Changing a minibinder against the Shewanella Rho-binding antiterminator

The target was the Rho-binding antiterminator from Shewanella.

Target sequence: MTKILACNLHDYIEVMCLYQYEVQITLNNGKLITGKFDSTGFIGQSTAKQEVIRGKDDNGVDLTLVLTDIKTVTVLTKNAQFNIVHF

Starting binder sequence: SRADRAELKRRIKLYLRIKVDVKGIKSVSGLLRKKDRLKDEVFNRLLERMEAKGISKRDFKRMFPRMFEEVVAEVGRELNQ

In silico complex, binder last:
Amino acid sequence: MTKILACNLHDYIEVMCLYQYEVQITLNNGKLITGKFDSTGFIGQSTAKQEVIRGKDDNGVDLTLVLTDIKTVTVLTKNAQFNIVHF
Amino acid sequence: SRADRAELKRRIKLYLRIKVDVKGIKSVSGLLRKKDRLKDEVFNRLLERMEAKGISKRDFKRMFPRMFEEVVAEVGRELNQ
């Protein structure tokens, strides 16, 4: 079952991508991921599309995360527009 | 709907304000010099998301130019403050 994100949460995602923040993401399964995300997008087909963010971890390995899997985003970059968002 | 139009315009403004900030644009004349490039960048960033908000790509292409001009005027006034 795919959750639909609130519009305000999308704003935080766009801010972190456009400013290229270093972030630590906690997934709903407890996994921690650290990296920078540069874009949003979709995976899947037409009526079953899931929204994703794309970026790279600290080692340069490509990341694709489904937005509905995200529990928190913590910003590691100093003087950012926000410090933490709970999904 | 009117709520959907307002939300789209708000998103355009958010994206433009961030791009203006990141590019170091400090003046109305600087904004206007980069307007066409900024328009393309904001348009392309929003294009894929419009289906998720119930706005077709065709309707988005028709509405975007006017909304972008309105947002440019608003951001320009903010730069003068």

All structures and rankings here came from prediction, and none was checked by experiment.

The first mutant made three changes in the binder's first helix, L14->F, Y15->I and V22->I, and ranked higher than the starting design. Binder L14 had touched the target's D11, whereas the larger phenylalanine also reached I4, E14 and V15. Both new isoleucines added the target's L18 to the contacts already made there, with E14 from position 15 and Y19 from position 22. Fuller nonpolar coverage probably outweighed the loss of a salt bridge between binder R49 and target E51, though no single change could be credited. This mutant became the incumbent.

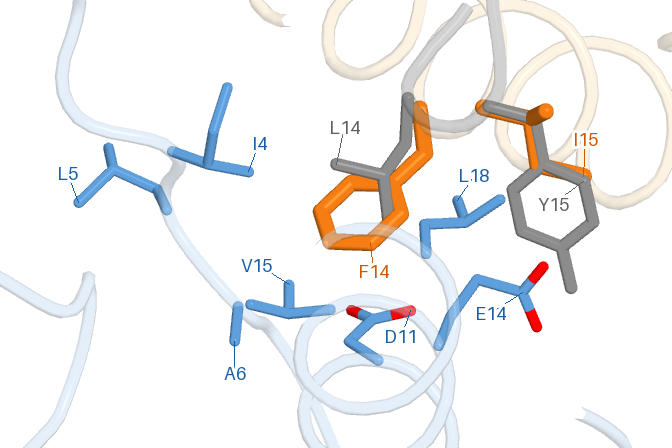
Binder L14->F and Y15->I near target I4, D11, E14, V15 and L18, with old side chains gray, new ones orange and target residues blue. These views use one predicted model apiece and draw its polar contacts as dashes; some don't hold up in repeat predictions, and the text doesn't count them.

Combining R10->E, R17->K and I18->N gave a mutant far inferior by the score, with no reliable placement on the target. Binder R10 had formed a salt bridge with target D11, which glutamate would repel. Binder I18 had rested against the target's I4, V15, L18 and Y19, a poor setting for polar asparagine. Binder R17 had only grazed target K3, making it the least likely culprit.

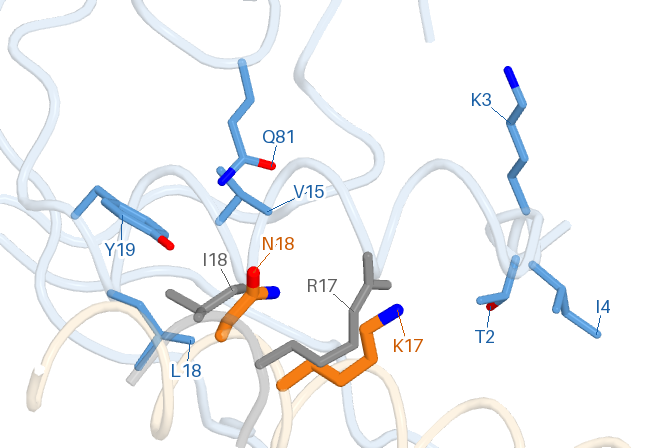
Binder I18->N and R17->K near target K3, I4, V15, L18 and Y19.

With I15->L, R45->S and A52->G, the binder ranked far lower and could not be docked with confidence. In its second helix, R45 had paired with target E14 and leaned on L18, while A52 had touched F42. Serine lacks arginine's reach and charge, and glycine removes a methyl group and tends to loosen helices. The share due to position 15 was unclear.

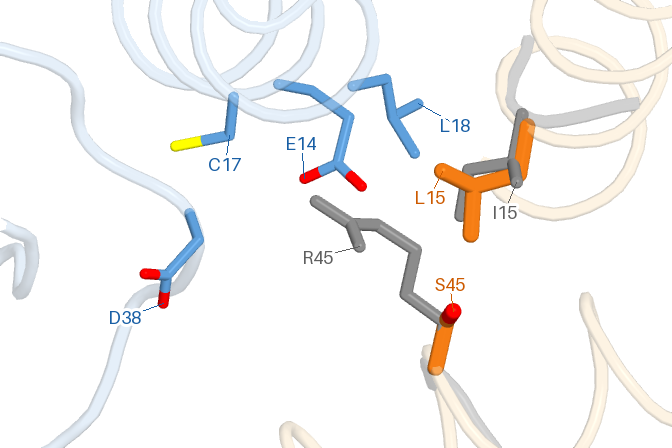
Binder R45->S and I15->L, overlaid on the incumbent's pose, near target E14, L18 and D38.

The pair D21->P and A52->W was far inferior by the score, and the modelled complex was unreliable. Binder D21 had hydrogen-bonded to target Y19. Proline cannot replace that bond and may have distorted the first helix, while tryptophan may have been too large for the spot beside target F42.

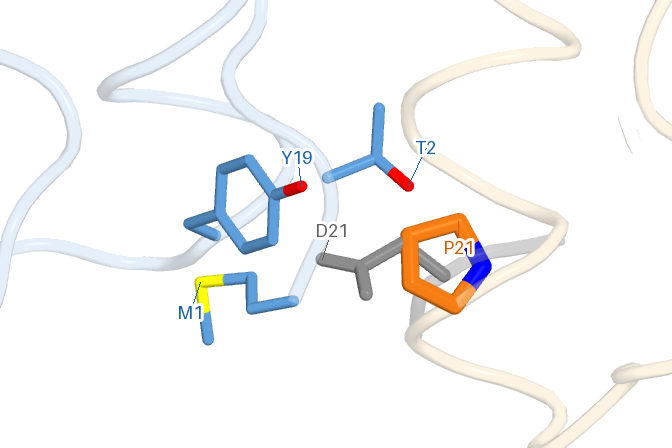
Binder D21->P, overlaid on the incumbent's pose, near target M1, T2 and Y19.

On its own, R10->W ranked far lower, leaving the binder's position uncertain. It replaced the positive partner of target D11 with a bulky neutral ring. This showed that binder position 10 mattered, although lost charge and added bulk were both possible causes.

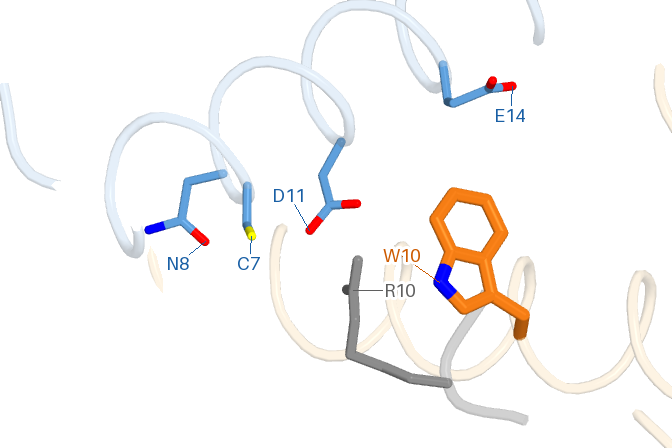
Binder R10->W near target C7, N8, D11 and E14.

A mutant carrying R10->M, F14->L and R17->Y was far inferior by the score and yielded no trustworthy complex. Methionine is flexible like arginine but cannot form the salt bridge with target D11. Leucine also removed the binder ring that had spread over target I4, D11, E14 and V15. Either loss could have contributed, as could the new tyrosine.

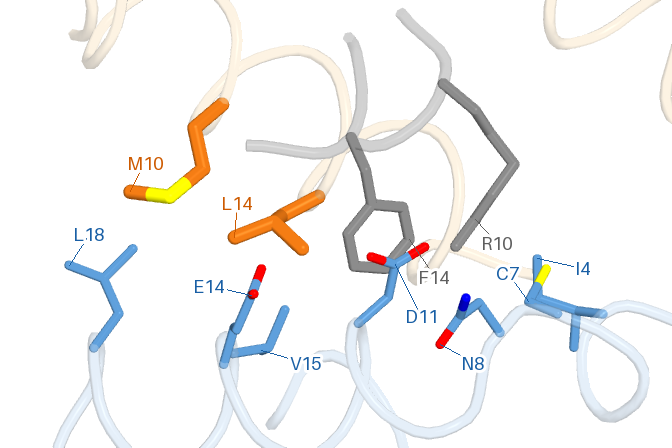
Binder F14->L and R10->M near target I4, D11, E14 and V15.

Next came K34->L, in the binder's second helix, which ranked higher and became the incumbent. Neither side chain made lasting contact with the target, but binder R49 regained its salt bridge with target E51. Leucine may have steadied the binder's fold, an indirect effect that the contacts could not establish.

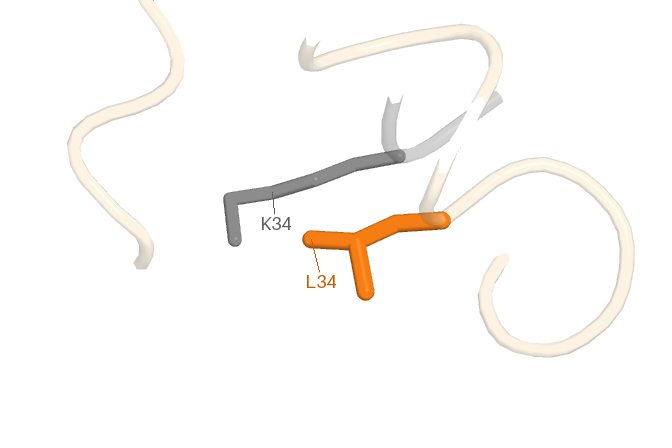
Binder K34->L, with no target residue near enough to show.

The changes S27->R, in a binder loop, and P65->E, in its third helix, were together superior by the score, and both were carried forward. Neither position touched the target consistently before or after, so the contacts did not explain the gain. Removing a proline from a helix may have helped, but that change was never tested alone.

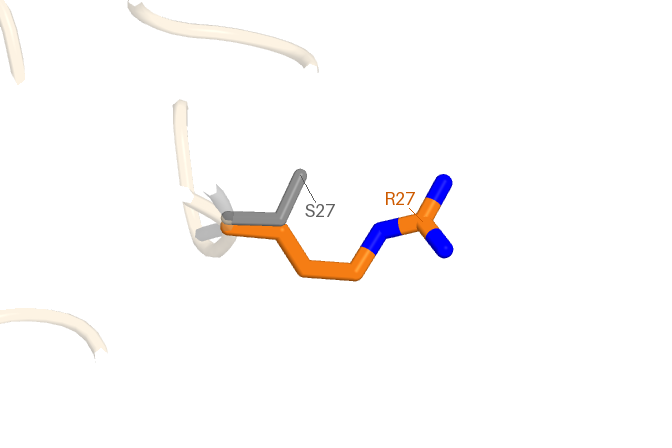
Binder S27->R, with no target residue within drawing range.

Making R10->Q, R11->Y and R49->F together put the mutant far lower in the ranking, without a dependable binding geometry. Binder R11 had merely brushed target H10 and E14, but the other arginines had formed salt bridges, R10 with target D11 and R49 with target E51. Stripping positive charge from opposite this acidic surface was the likely problem.

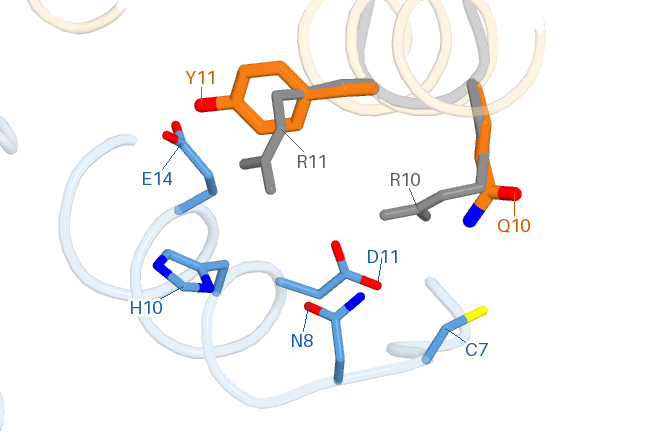
Binder R11->Y and R10->Q, overlaid on the incumbent's pose, near target H10, D11 and E14.

The mutant with I15->L and E48->L ranked far lower. Binder E48 had lain against target G41, hydrogen-bonded to the backbone of F42 and paired with R54. Leucine offered only nonpolar contact with F42. Meanwhile, binder position 15 lost target L18, and binder F14 lost target E14. A new contact between binder R49 and target H10 apparently did not compensate.

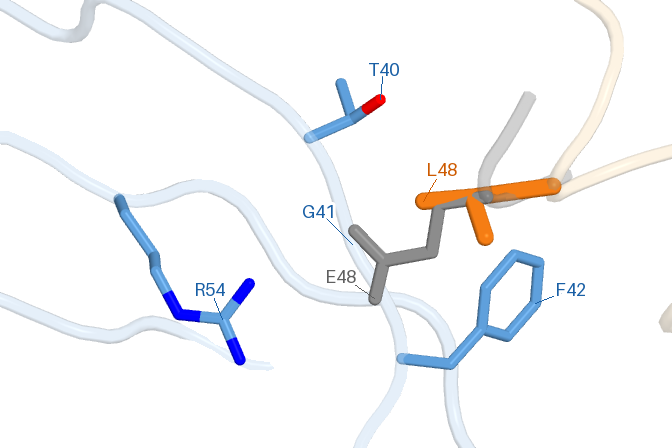
Binder E48->L near target T40, G41, F42 and R54.

The single change F14->H proved far inferior by the score. Histidine touched target D11 and hydrogen-bonded to its backbone, but gave up phenylalanine's contacts with I4, E14 and V15. Binder I15, R45 and E48 each lost a contact too, although binder E7 now reached target C7. Broad nonpolar coverage seemed to be worth more here than a hydrogen bond.

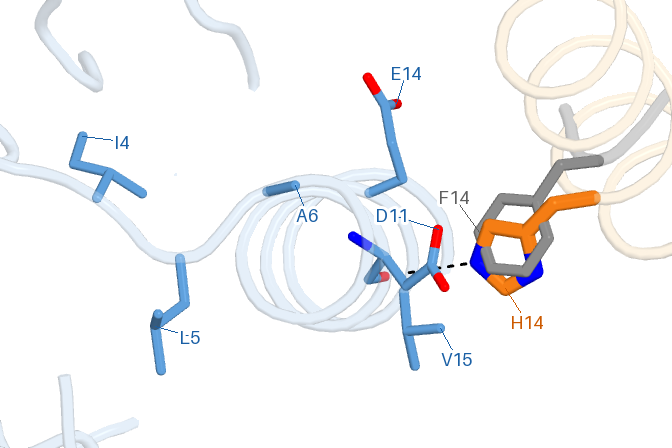
Binder F14->H near target I4, D11, E14 and V15.

Together, A6->R, I15->L and D59->E ranked lower than the incumbent. Binder positions 6 and 59 made no persistent target contacts, while leucine at 15 again kept target E14 and lost L18. Binder F14 also lost target E14, and binder E48 its salt bridge with target R54, despite some new contacts from E48 and R49. The recurring pattern suggested that isoleucine's branching fitted better, though I15->L was never isolated.

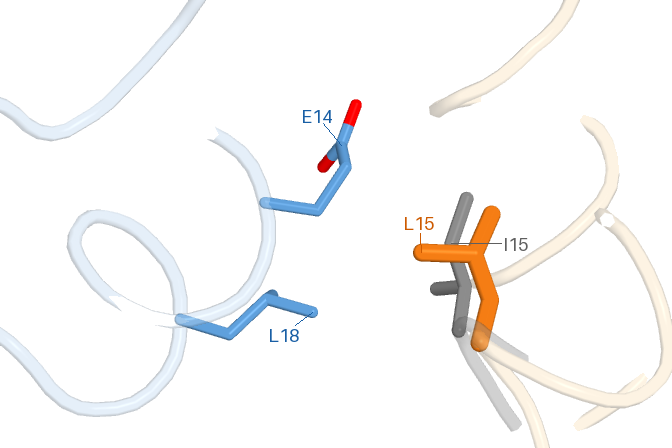
Binder I15->L near target E14 and L18.

By the score, I18->R alone was far inferior, and the predicted docking became unreliable. Binder I18 had sat among target I4, V15, L18 and Y19. Burying a charge among these largely nonpolar side chains would be costly, an explanation that also fitted the earlier mutant with polar asparagine there.

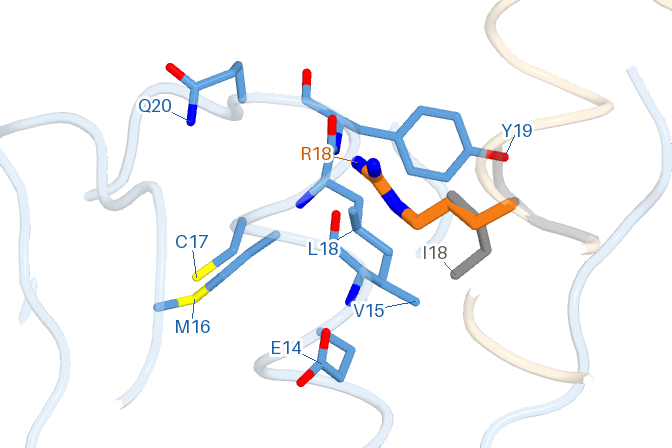
Binder I18->R, overlaid on the incumbent's pose, near target V15, L18 and Y19.

A mutant with R45->E and R49->M ranked far lower and had no convincing placement. Binder R45 had paired with target E14, touched L18 and hydrogen-bonded to the backbone of D38. Glutamate put a negative charge by those acidic residues, while methionine removed the partner of target E51. Both changes plausibly spoiled the charge match.

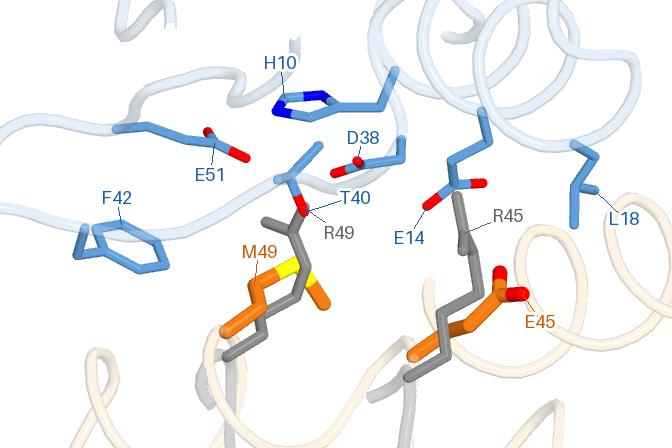
Binder R45->E and R49->M near target E14, L18, D38, F42 and E51.

Changing only K19->D, in the binder's first helix, gave a far lower rank. Lysine had lain against target L18, probably through its hydrocarbon stem, and the short aspartate hardly reached it. So small a contact loss may not be the whole explanation. Aspartate also suits helices poorly and added negative charge facing an acidic surface.

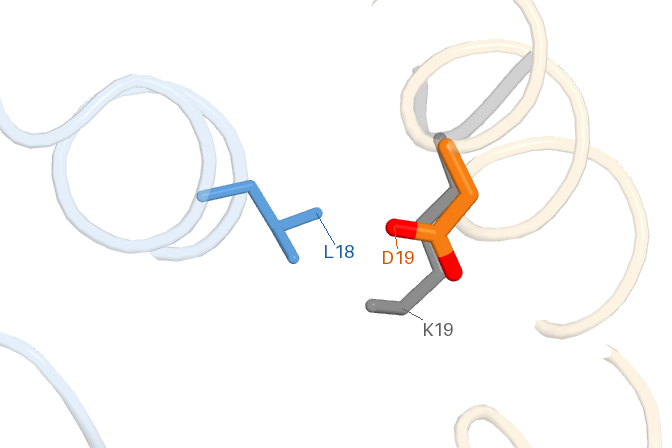
Binder K19->D beside target L18.

The combination of D21->E and R49->M was far inferior by the score. The longer glutamate lost the hydrogen bond to target Y19, and methionine kept the contact with target F42 but not the salt bridge to E51. Binder F14 and I15 also lost target E14 and L18, respectively. The polar links probably helped hold the helices in place, but their contributions could not be separated.

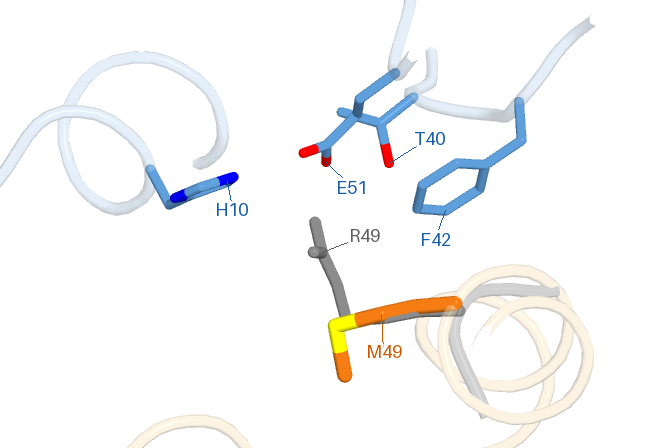
Binder R49->M near target H10, T40, F42 and E51.

With R45->L as its only change, the binder ranked far lower. Leucine scarcely touched target L18 and replaced neither the salt bridge with E14 nor the hydrogen bond to the D38 backbone. Binder F14, I15 and E48 lost contacts, which a few new ones elsewhere evidently did not offset. Arginine's length and charge appeared to anchor this region, consistent with the serine and glutamate mutants.

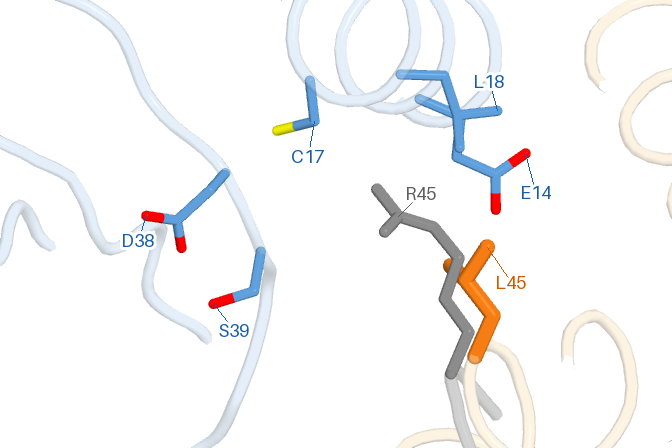
Binder R45->L near target E14, L18, D38 and S39.

The best design overall carried L14->F, Y15->I, V22->I, S27->R, K34->L and P65->E. It ranked far higher than the start, and its interface was predicted with confidence.

Final binder sequence: SRADRAELKRRIKFILRIKVDIKGIKRVSGLLRLKDRLKDEVFNRLLERMEAKGISKRDFKRMFERMFEEVVAEVGRELNQ

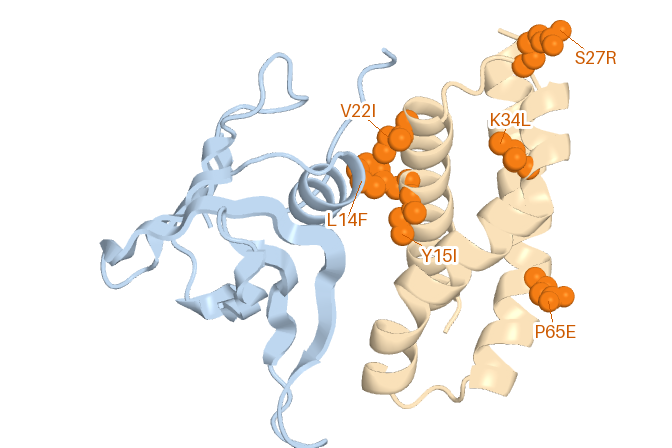
The final complex, with the target pale blue, the binder pale orange and side chains that differ from the start as orange spheres.

For this target, the predictions favored nonpolar side chains over I4 and the helical residues V15, L18 and Y19. The binder supplied these from its first helix, with phenylalanine at 14 and isoleucines at 15, 18 and 22, supported by the long stem of K19. A small alanine at binder position 52 sat against target F42.

Around that patch, the predictions favored matched polar partners: binder R10 for target D11, R45 for E14 and the D38 backbone, R49 for E51, E48 for R54 and the F42 backbone, and D21 for Y19. Single changes supported binder R10, F14, I18, K19 and R45 most directly, while the other assignments rested on contacts and combined changes. The predictions argued against putting polar or charged groups in the nonpolar patch, shortening the side chain at 19 to an acid, and trading salt bridges for hydrophobic bulk. They also favored some changes away from the interface, for reasons the contacts left open.